# Mutating an antibody against an Enorma DUF4176 domain-containing protein

Target sequence: MVKIDAWLPVGSVVHIEGDDGLVAVTGYMQQDAGSGRLWDYVGVPYPMGWQGPGKDVMFDRESVDCLYYVGMQDEDSVRMLDMLTATEPAYYQAKYETRTELGLPVDDVKARLAACKARRS

Starting antibody Fv, numbered sequentially along each chain: VH: EVQLVQSGAEVKKPGESLKISCKGSGYTDTDIRIGWVRQMPGKGLEWMGIIHPKHSIIRYSPSFQGQVTISADKSITTAYLQWSSLKASDTAMYYCARIDRRLFYAFDYWGQGTLVTVSS VL: DIVMTQTPLSSPVTLGQPASISCRSSQSLVLFNIPGSISWLQQRPGQPPRLLIYKVSNRFSGVPDRFSGSGAGTDFTLKISRVEAEDVGVYYCMQSLFHIYTFGGGTKVEIK

Predicted starting complex, target first:
């Protein structure tokens, strides 16, 4: 199994651990309105698409266990993914704090923060 | 009922150290954050940093990183702001304020302020 | 870094008349589907700030209903429907995206 460490473009189709179906990536860095929990991706069920409010699938980069399709890559997509990478230190720090506050596991987020510090050198 | 009580005004000389305090009372939730805010004479508000005492998580504003130290005591009821070597430009009013995630991280209750005067 | 720009710097208002204060962020506070939050603070002369509005439009406990907040994205507004003498002071907007805080420069509301 190949680990997917890069941000996936919108339109990528993946399987996530424990899910029965596939998910098409539609967005990034999603905050759950109820819990305030932060998620790396938001997507819709593939192939059904958007099914209304509350039916979106939120998941983390670490939950992706298979990549079926890489979304469209053009100059705009590359700029978006570069902006996500530049945002990671602030995003993962906020995610660490929120997960700590909620009593959720933090090992993956701490690893992401450590990787961000290594890139800054 | 909720109160943040800060230590009293300080008059200091450049190069001296200082530690000011902010004690919270009137709430039982220990899962809150305390922020520090500077207001220079006649100026606006500037965020200095935050501490989440229960988890020992500290964030500094980039402008204040390395300039001050934020800490809390083990009872998690008192937060501190400290300088190792004061400058005349540190003359300001310093507020602490409580931050609650449920209010989308707004500063809901404020201390009365601590006036720090640094002059030779 | 998100910069919060408040306008006007000063708002002299006749008693009983409305006041409107604007706050603009240098980038959207809905970044990658994470909504930042706007809060509004009031600082009366010689007093610490107090919270008026959180999460763009929610009044904090004990805040009169003449205060209202609105906005989205980069543009946010605090309105006072009928200014009273006790409303004199400086008003600040504040954003909290990714738990990083930035204040606007403040707007002084005064009675003319």

All structures and binding effects described here are predicted by computation rather than measured in a laboratory.

## Round 1: heavy-chain D31E and light-chain I34P

What happens with a longer acid and a new proline?

Result: The pair is predicted to be neutral, so the starting antibody remains the working design. Heavy-chain E31 packs more fully against target E101. Light-chain P34 keeps target Q31 but loses isoleucine's contacts with M29, L38 and Y91. New packing elsewhere, against target A33 and M29, may help compensate.

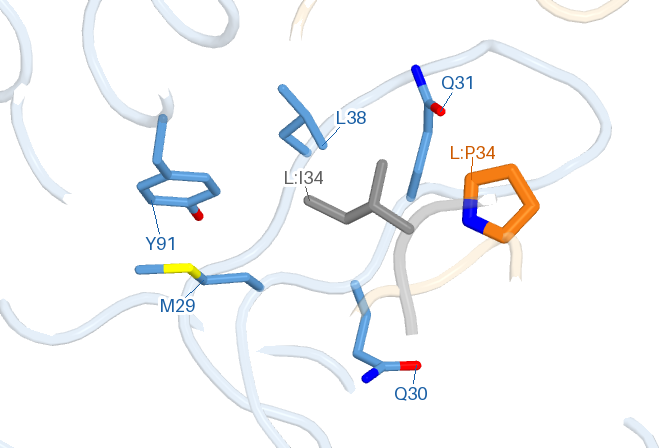
Light-chain I34P, with the old side chain gray, the new one orange, and target M29, Q30, Q31, L38 and Y91 blue. In every panel, a dashed line is a polar contact in that particular model; the description keeps to bonds found in a majority of the models.

## Round 2: heavy-chain R33H and light-chain F32M

Can histidine and methionine stand in for arginine and phenylalanine?

Result: This combination is predicted to be deleterious. Heavy-chain R33 forms a salt bridge with target E101, while light-chain F32 fits a largely hydrophobic patch. The variant cannot be placed reliably, and disturbing either interaction could be responsible.

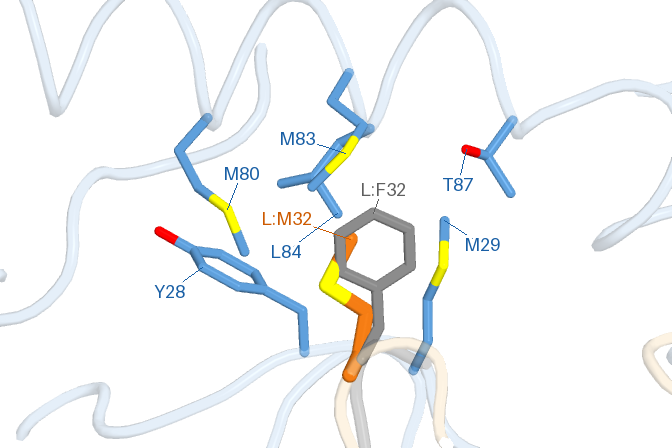
Light-chain F32M beside target Y28, M29, M80, M83, L84 and T87.

## Round 3: heavy-chain R101E

What does reversing this charge do?

Result: The reversal is predicted to be strongly deleterious. The arginine forms a salt bridge with target E101 and a hydrogen bond to the target's S35 backbone. No dependable structure emerges, but glutamate would plausibly turn attraction into repulsion.

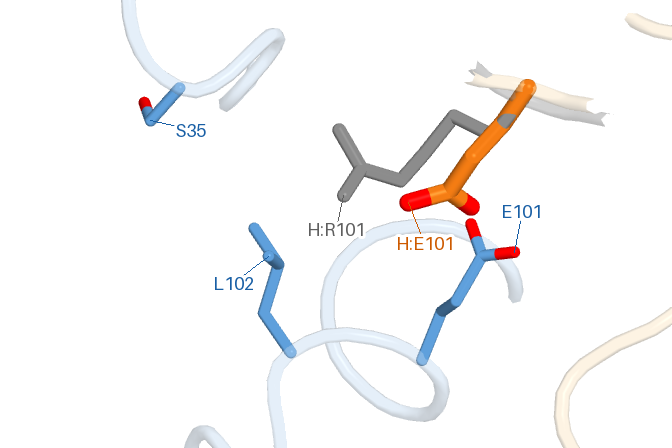
Heavy-chain R101E overlaid on the working design's pose, near target S35, E101 and L102.

## Round 4: heavy-chain H52D/H55S

How do smaller polar residues fare in place of two histidines?

Result: They are predicted to be deleterious. Heavy-chain H52 rests against target E101, and H55 against target T100. The variant's placement is uncertain, but it may lose that packing and bring two acids together.

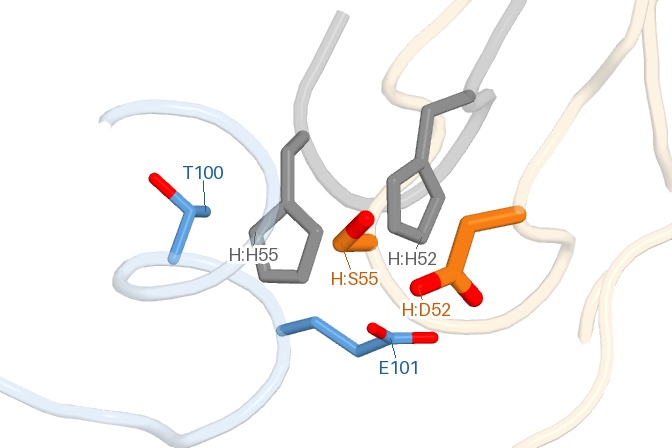
Heavy-chain H52D/H55S with target T100 and E101.

## Round 5: heavy-chain D31K and light-chain F32K

What if each chain gains a lysine?

Result: The effect is predicted to be strongly deleterious. Heavy-chain D31 only grazes target E101, whereas light-chain F32 sits among methionines and a leucine on the target. Burying a charge there is a likely cost, though there is no trustworthy model and neither mutation is tested alone.

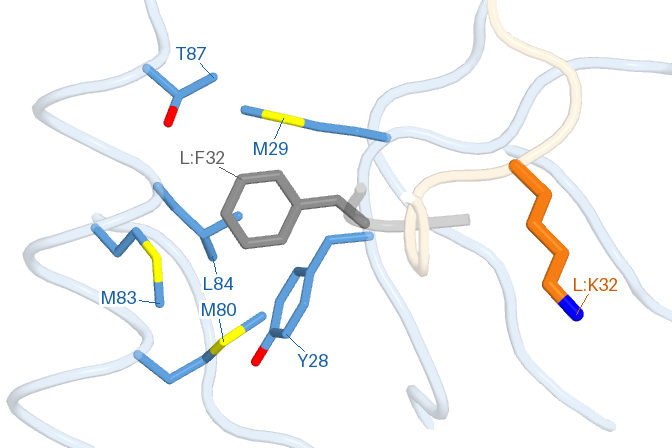
Light-chain F32K overlaid on the working design's pose, among target Y28, M29, M80, M83, L84 and T87.

## Round 6: light-chain F98L

How does leucine compare with an aromatic ring here?

Result: Leucine is predicted to be strongly beneficial and joins the working design. It keeps the contacts with target A90, Y91 and A94 but gives up T87, which light-chain L31 now touches. Light-chain N33 gains backbone-to-backbone hydrogen bonds with target M29 and Q31, while light-chain I34 loses its Q31 contact. The smaller side chain may let the neighboring loop settle against the target's backbone.

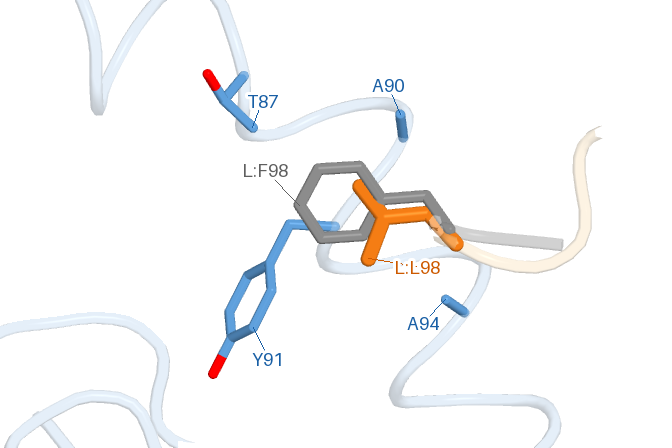
Light-chain F98L against target T87, A90, Y91 and A94.

## Round 7: heavy-chain R101Y and light-chain N33Q

What follows from trading arginine for tyrosine and lengthening an amide?

Result: Together they are predicted to be strongly deleterious. Tyrosine cannot keep the salt bridge to target E101, and glutamine may disrupt light-chain N33's hydrogen bonds to the target backbone at Y28, M29 and Q31. Without a reliable structure, both explanations remain tentative.

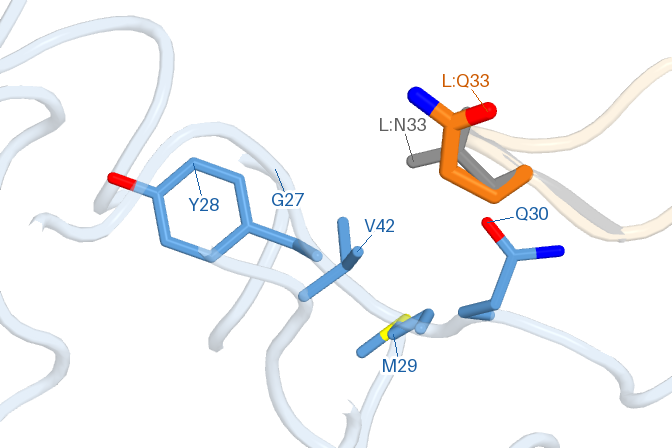
Light-chain N33Q near target G27, Y28, M29, Q30 and V42.

## Round 8: heavy-chain R33W/I57L

What do tryptophan and a differently branched hydrophobic residue bring?

Result: The pair is predicted to be beneficial, and both mutations carry forward. Heavy-chain R33's salt bridges to target E97 and E101 give way to tryptophan packing on both, with a hydrogen bond to E101. Heavy-chain L57 retains the contacts with target Y96, E97 and T100.

Elsewhere, heavy-chain R101 loses its salt bridge and light-chain H99 leaves target A94. The ring's broad surface may outweigh these losses, but its contribution cannot be separated from leucine's.

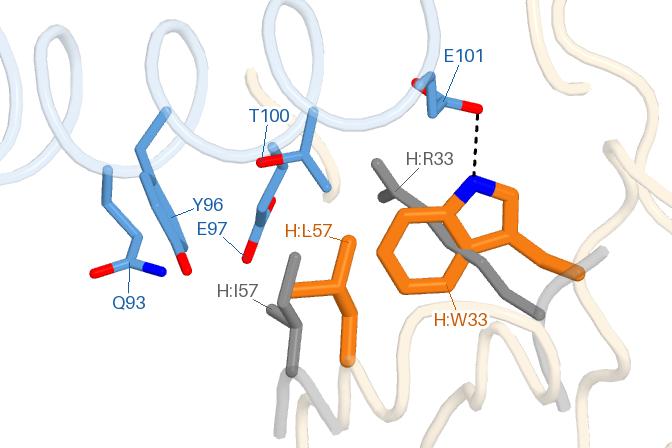
Heavy-chain R33W/I57L alongside target Q93, Y96, E97, T100 and E101.

## Round 9: heavy-chain R101G and light-chain P35G

How do two loops respond to glycine?

Result: The change is predicted to be strongly deleterious. In the working design, heavy-chain R101 hydrogen-bonds to the target's S35 backbone, and light-chain P35 just brushes target Q31. The variant's geometry is unresolved, but glycines remove these side chains and may loosen both loops.

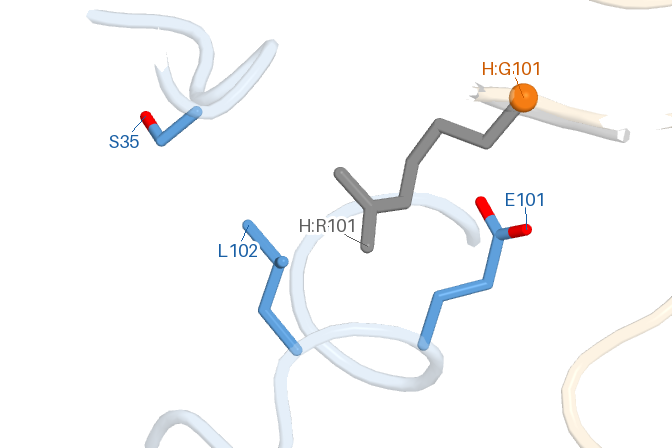
Heavy-chain R101G overlaid on the working design's pose, beside target S35, E101 and L102.

## Round 10: light-chain L98F/H99F

What about two adjacent phenylalanines?

Result: These are predicted to be strongly deleterious. Light-chain L98 lies against target A90 and A94, and light-chain H99 makes a hydrogen bond to target E97 that a phenyl ring cannot. Crowding and loss of that bond are plausible causes, although no convincing complex emerges.

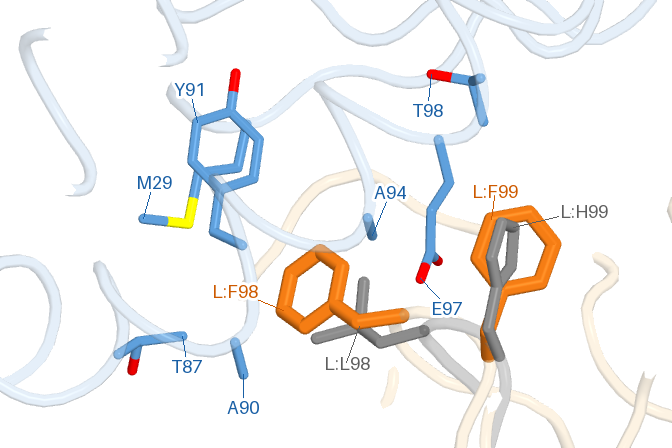
Light-chain L98F/H99F with target M29, T87, A90, Y91, A94, E97 and T98.

## Round 11: heavy-chain D31Y and light-chain L98Y

Does tyrosine suit these positions?

Result: The double mutation is predicted to be strongly deleterious. Heavy-chain D31 hardly reaches the target, so suspicion falls on the bulkier light-chain residue facing target A90 and A94. An uncertain placement leaves this unconfirmed.

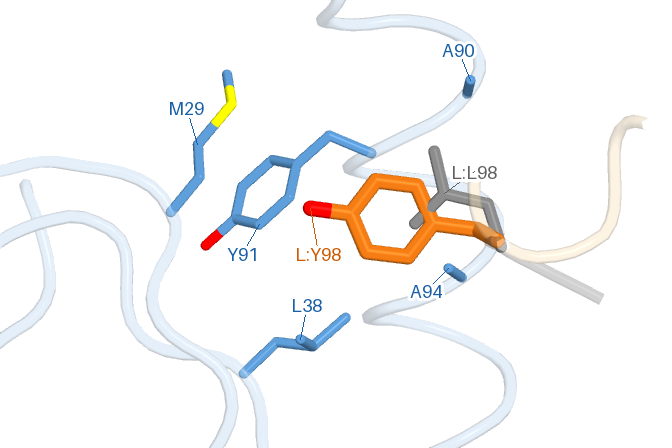
Light-chain L98Y near target M29, L38, A90, Y91 and A94.

## Round 12: light-chain I38L/H99N

How does a conservative swap combine with a compact amide?

Result: The combination is predicted to be beneficial and becomes the working design. Light-chain N99 keeps the hydrogen bond to target E97 without histidine's packing, and heavy-chain R101 regains its packing and salt bridge with target E101. Light-chain position 38 makes no consistent target contact before or after, though it could contribute indirectly.

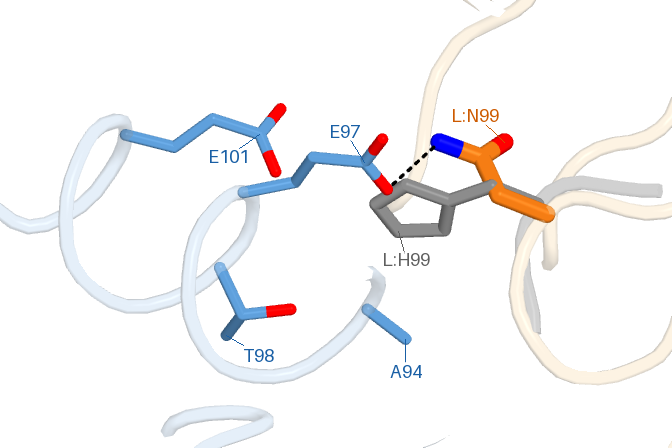
Light-chain H99N beside target A94, E97, T98 and E101.

## Round 13: light-chain F32L

Can leucine replace this phenylalanine too?

Result: Here it is predicted to be strongly deleterious. Leucine still touches target M29, M80 and M83 but loses L84 and T87. This patch appears to need the ring's size and shape as well as its hydrophobicity.

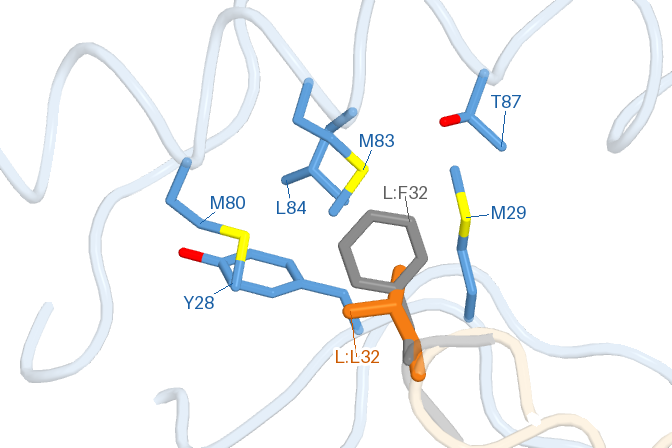
Light-chain F32L among target Y28, M29, M80, M83, L84 and T87.

## Round 14: heavy-chain D31K and light-chain L98F

What happens when lysine accompanies the original phenylalanine?

Result: This pairing is predicted to be strongly deleterious. Heavy-chain K31 gains packing against target E101 while heavy-chain W33 loses it. Light-chain F98 adds target T87 and Y91 to its contacts, yet round 6 suggests that the ring fits less well. Touching more residues need not improve a design.

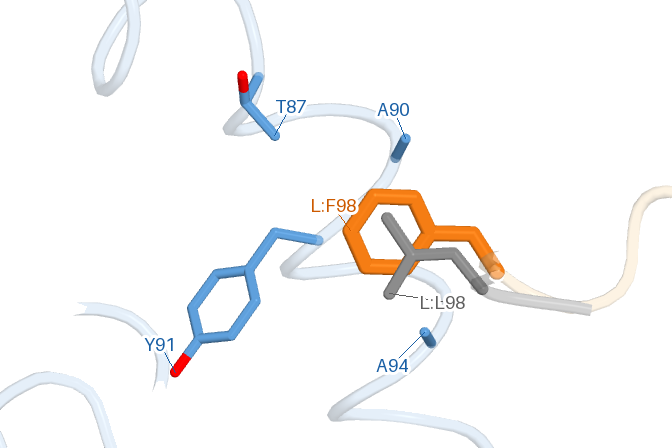
Light-chain L98F against target T87, A90, Y91 and A94.

## Heavy-chain R33W/I57L with light-chain I38L/F98L/H99N

The round 12 design ranks best overall. Relative to the start, its mutations together are predicted to be strongly beneficial, and its interface is modelled with confidence.

Final sequence: VH: EVQLVQSGAEVKKPGESLKISCKGSGYTDTDIWIGWVRQMPGKGLEWMGIIHPKHSLIRYSPSFQGQVTISADKSITTAYLQWSSLKASDTAMYYCARIDRRLFYAFDYWGQGTLVTVSS VL: DIVMTQTPLSSPVTLGQPASISCRSSQSLVLFNIPGSLSWLQQRPGQPPRLLIYKVSNRFSGVPDRFSGSGAGTDFTLKISRVEAEDVGVYYCMQSLLNIYTFGGGTKVEIK

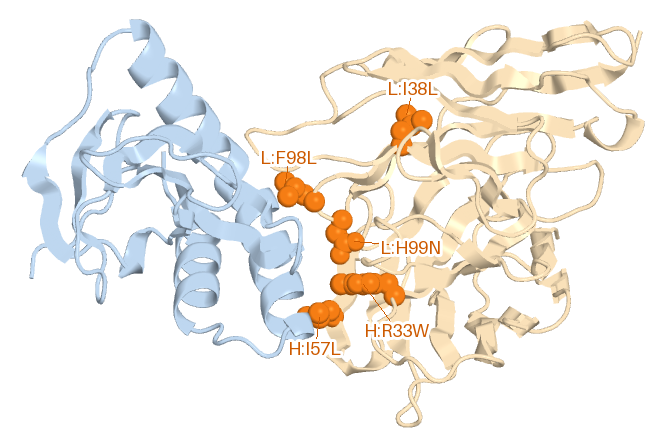
The final complex, with the target pale blue, the antibody pale orange, and side chains that differ from the start as orange spheres.

## What this target wants

On the light chain, the predictions favor phenylalanine at 32 for the patch around target M80, M83 and L84, and the smaller leucine at 98 against target A90 and A94. They also favor asparagines at 33, along the target backbone, and at 99, hydrogen-bonded to target E97.

On the heavy chain, they favor arginines at 59 and 101 to pair with target E97 and E101. Heavy-chain W33, H52, H55 and L57 supply rings and hydrophobic packing along the same helix.

The clearest things to avoid are an acid at heavy-chain 101, leucine at light-chain 32 and phenylalanine at light-chain 98. Paired mutations also caution against methionine or lysine at light-chain 32, tyrosine at light-chain 98, shrinking the heavy-chain histidines, and adding glycines to the contacting loops.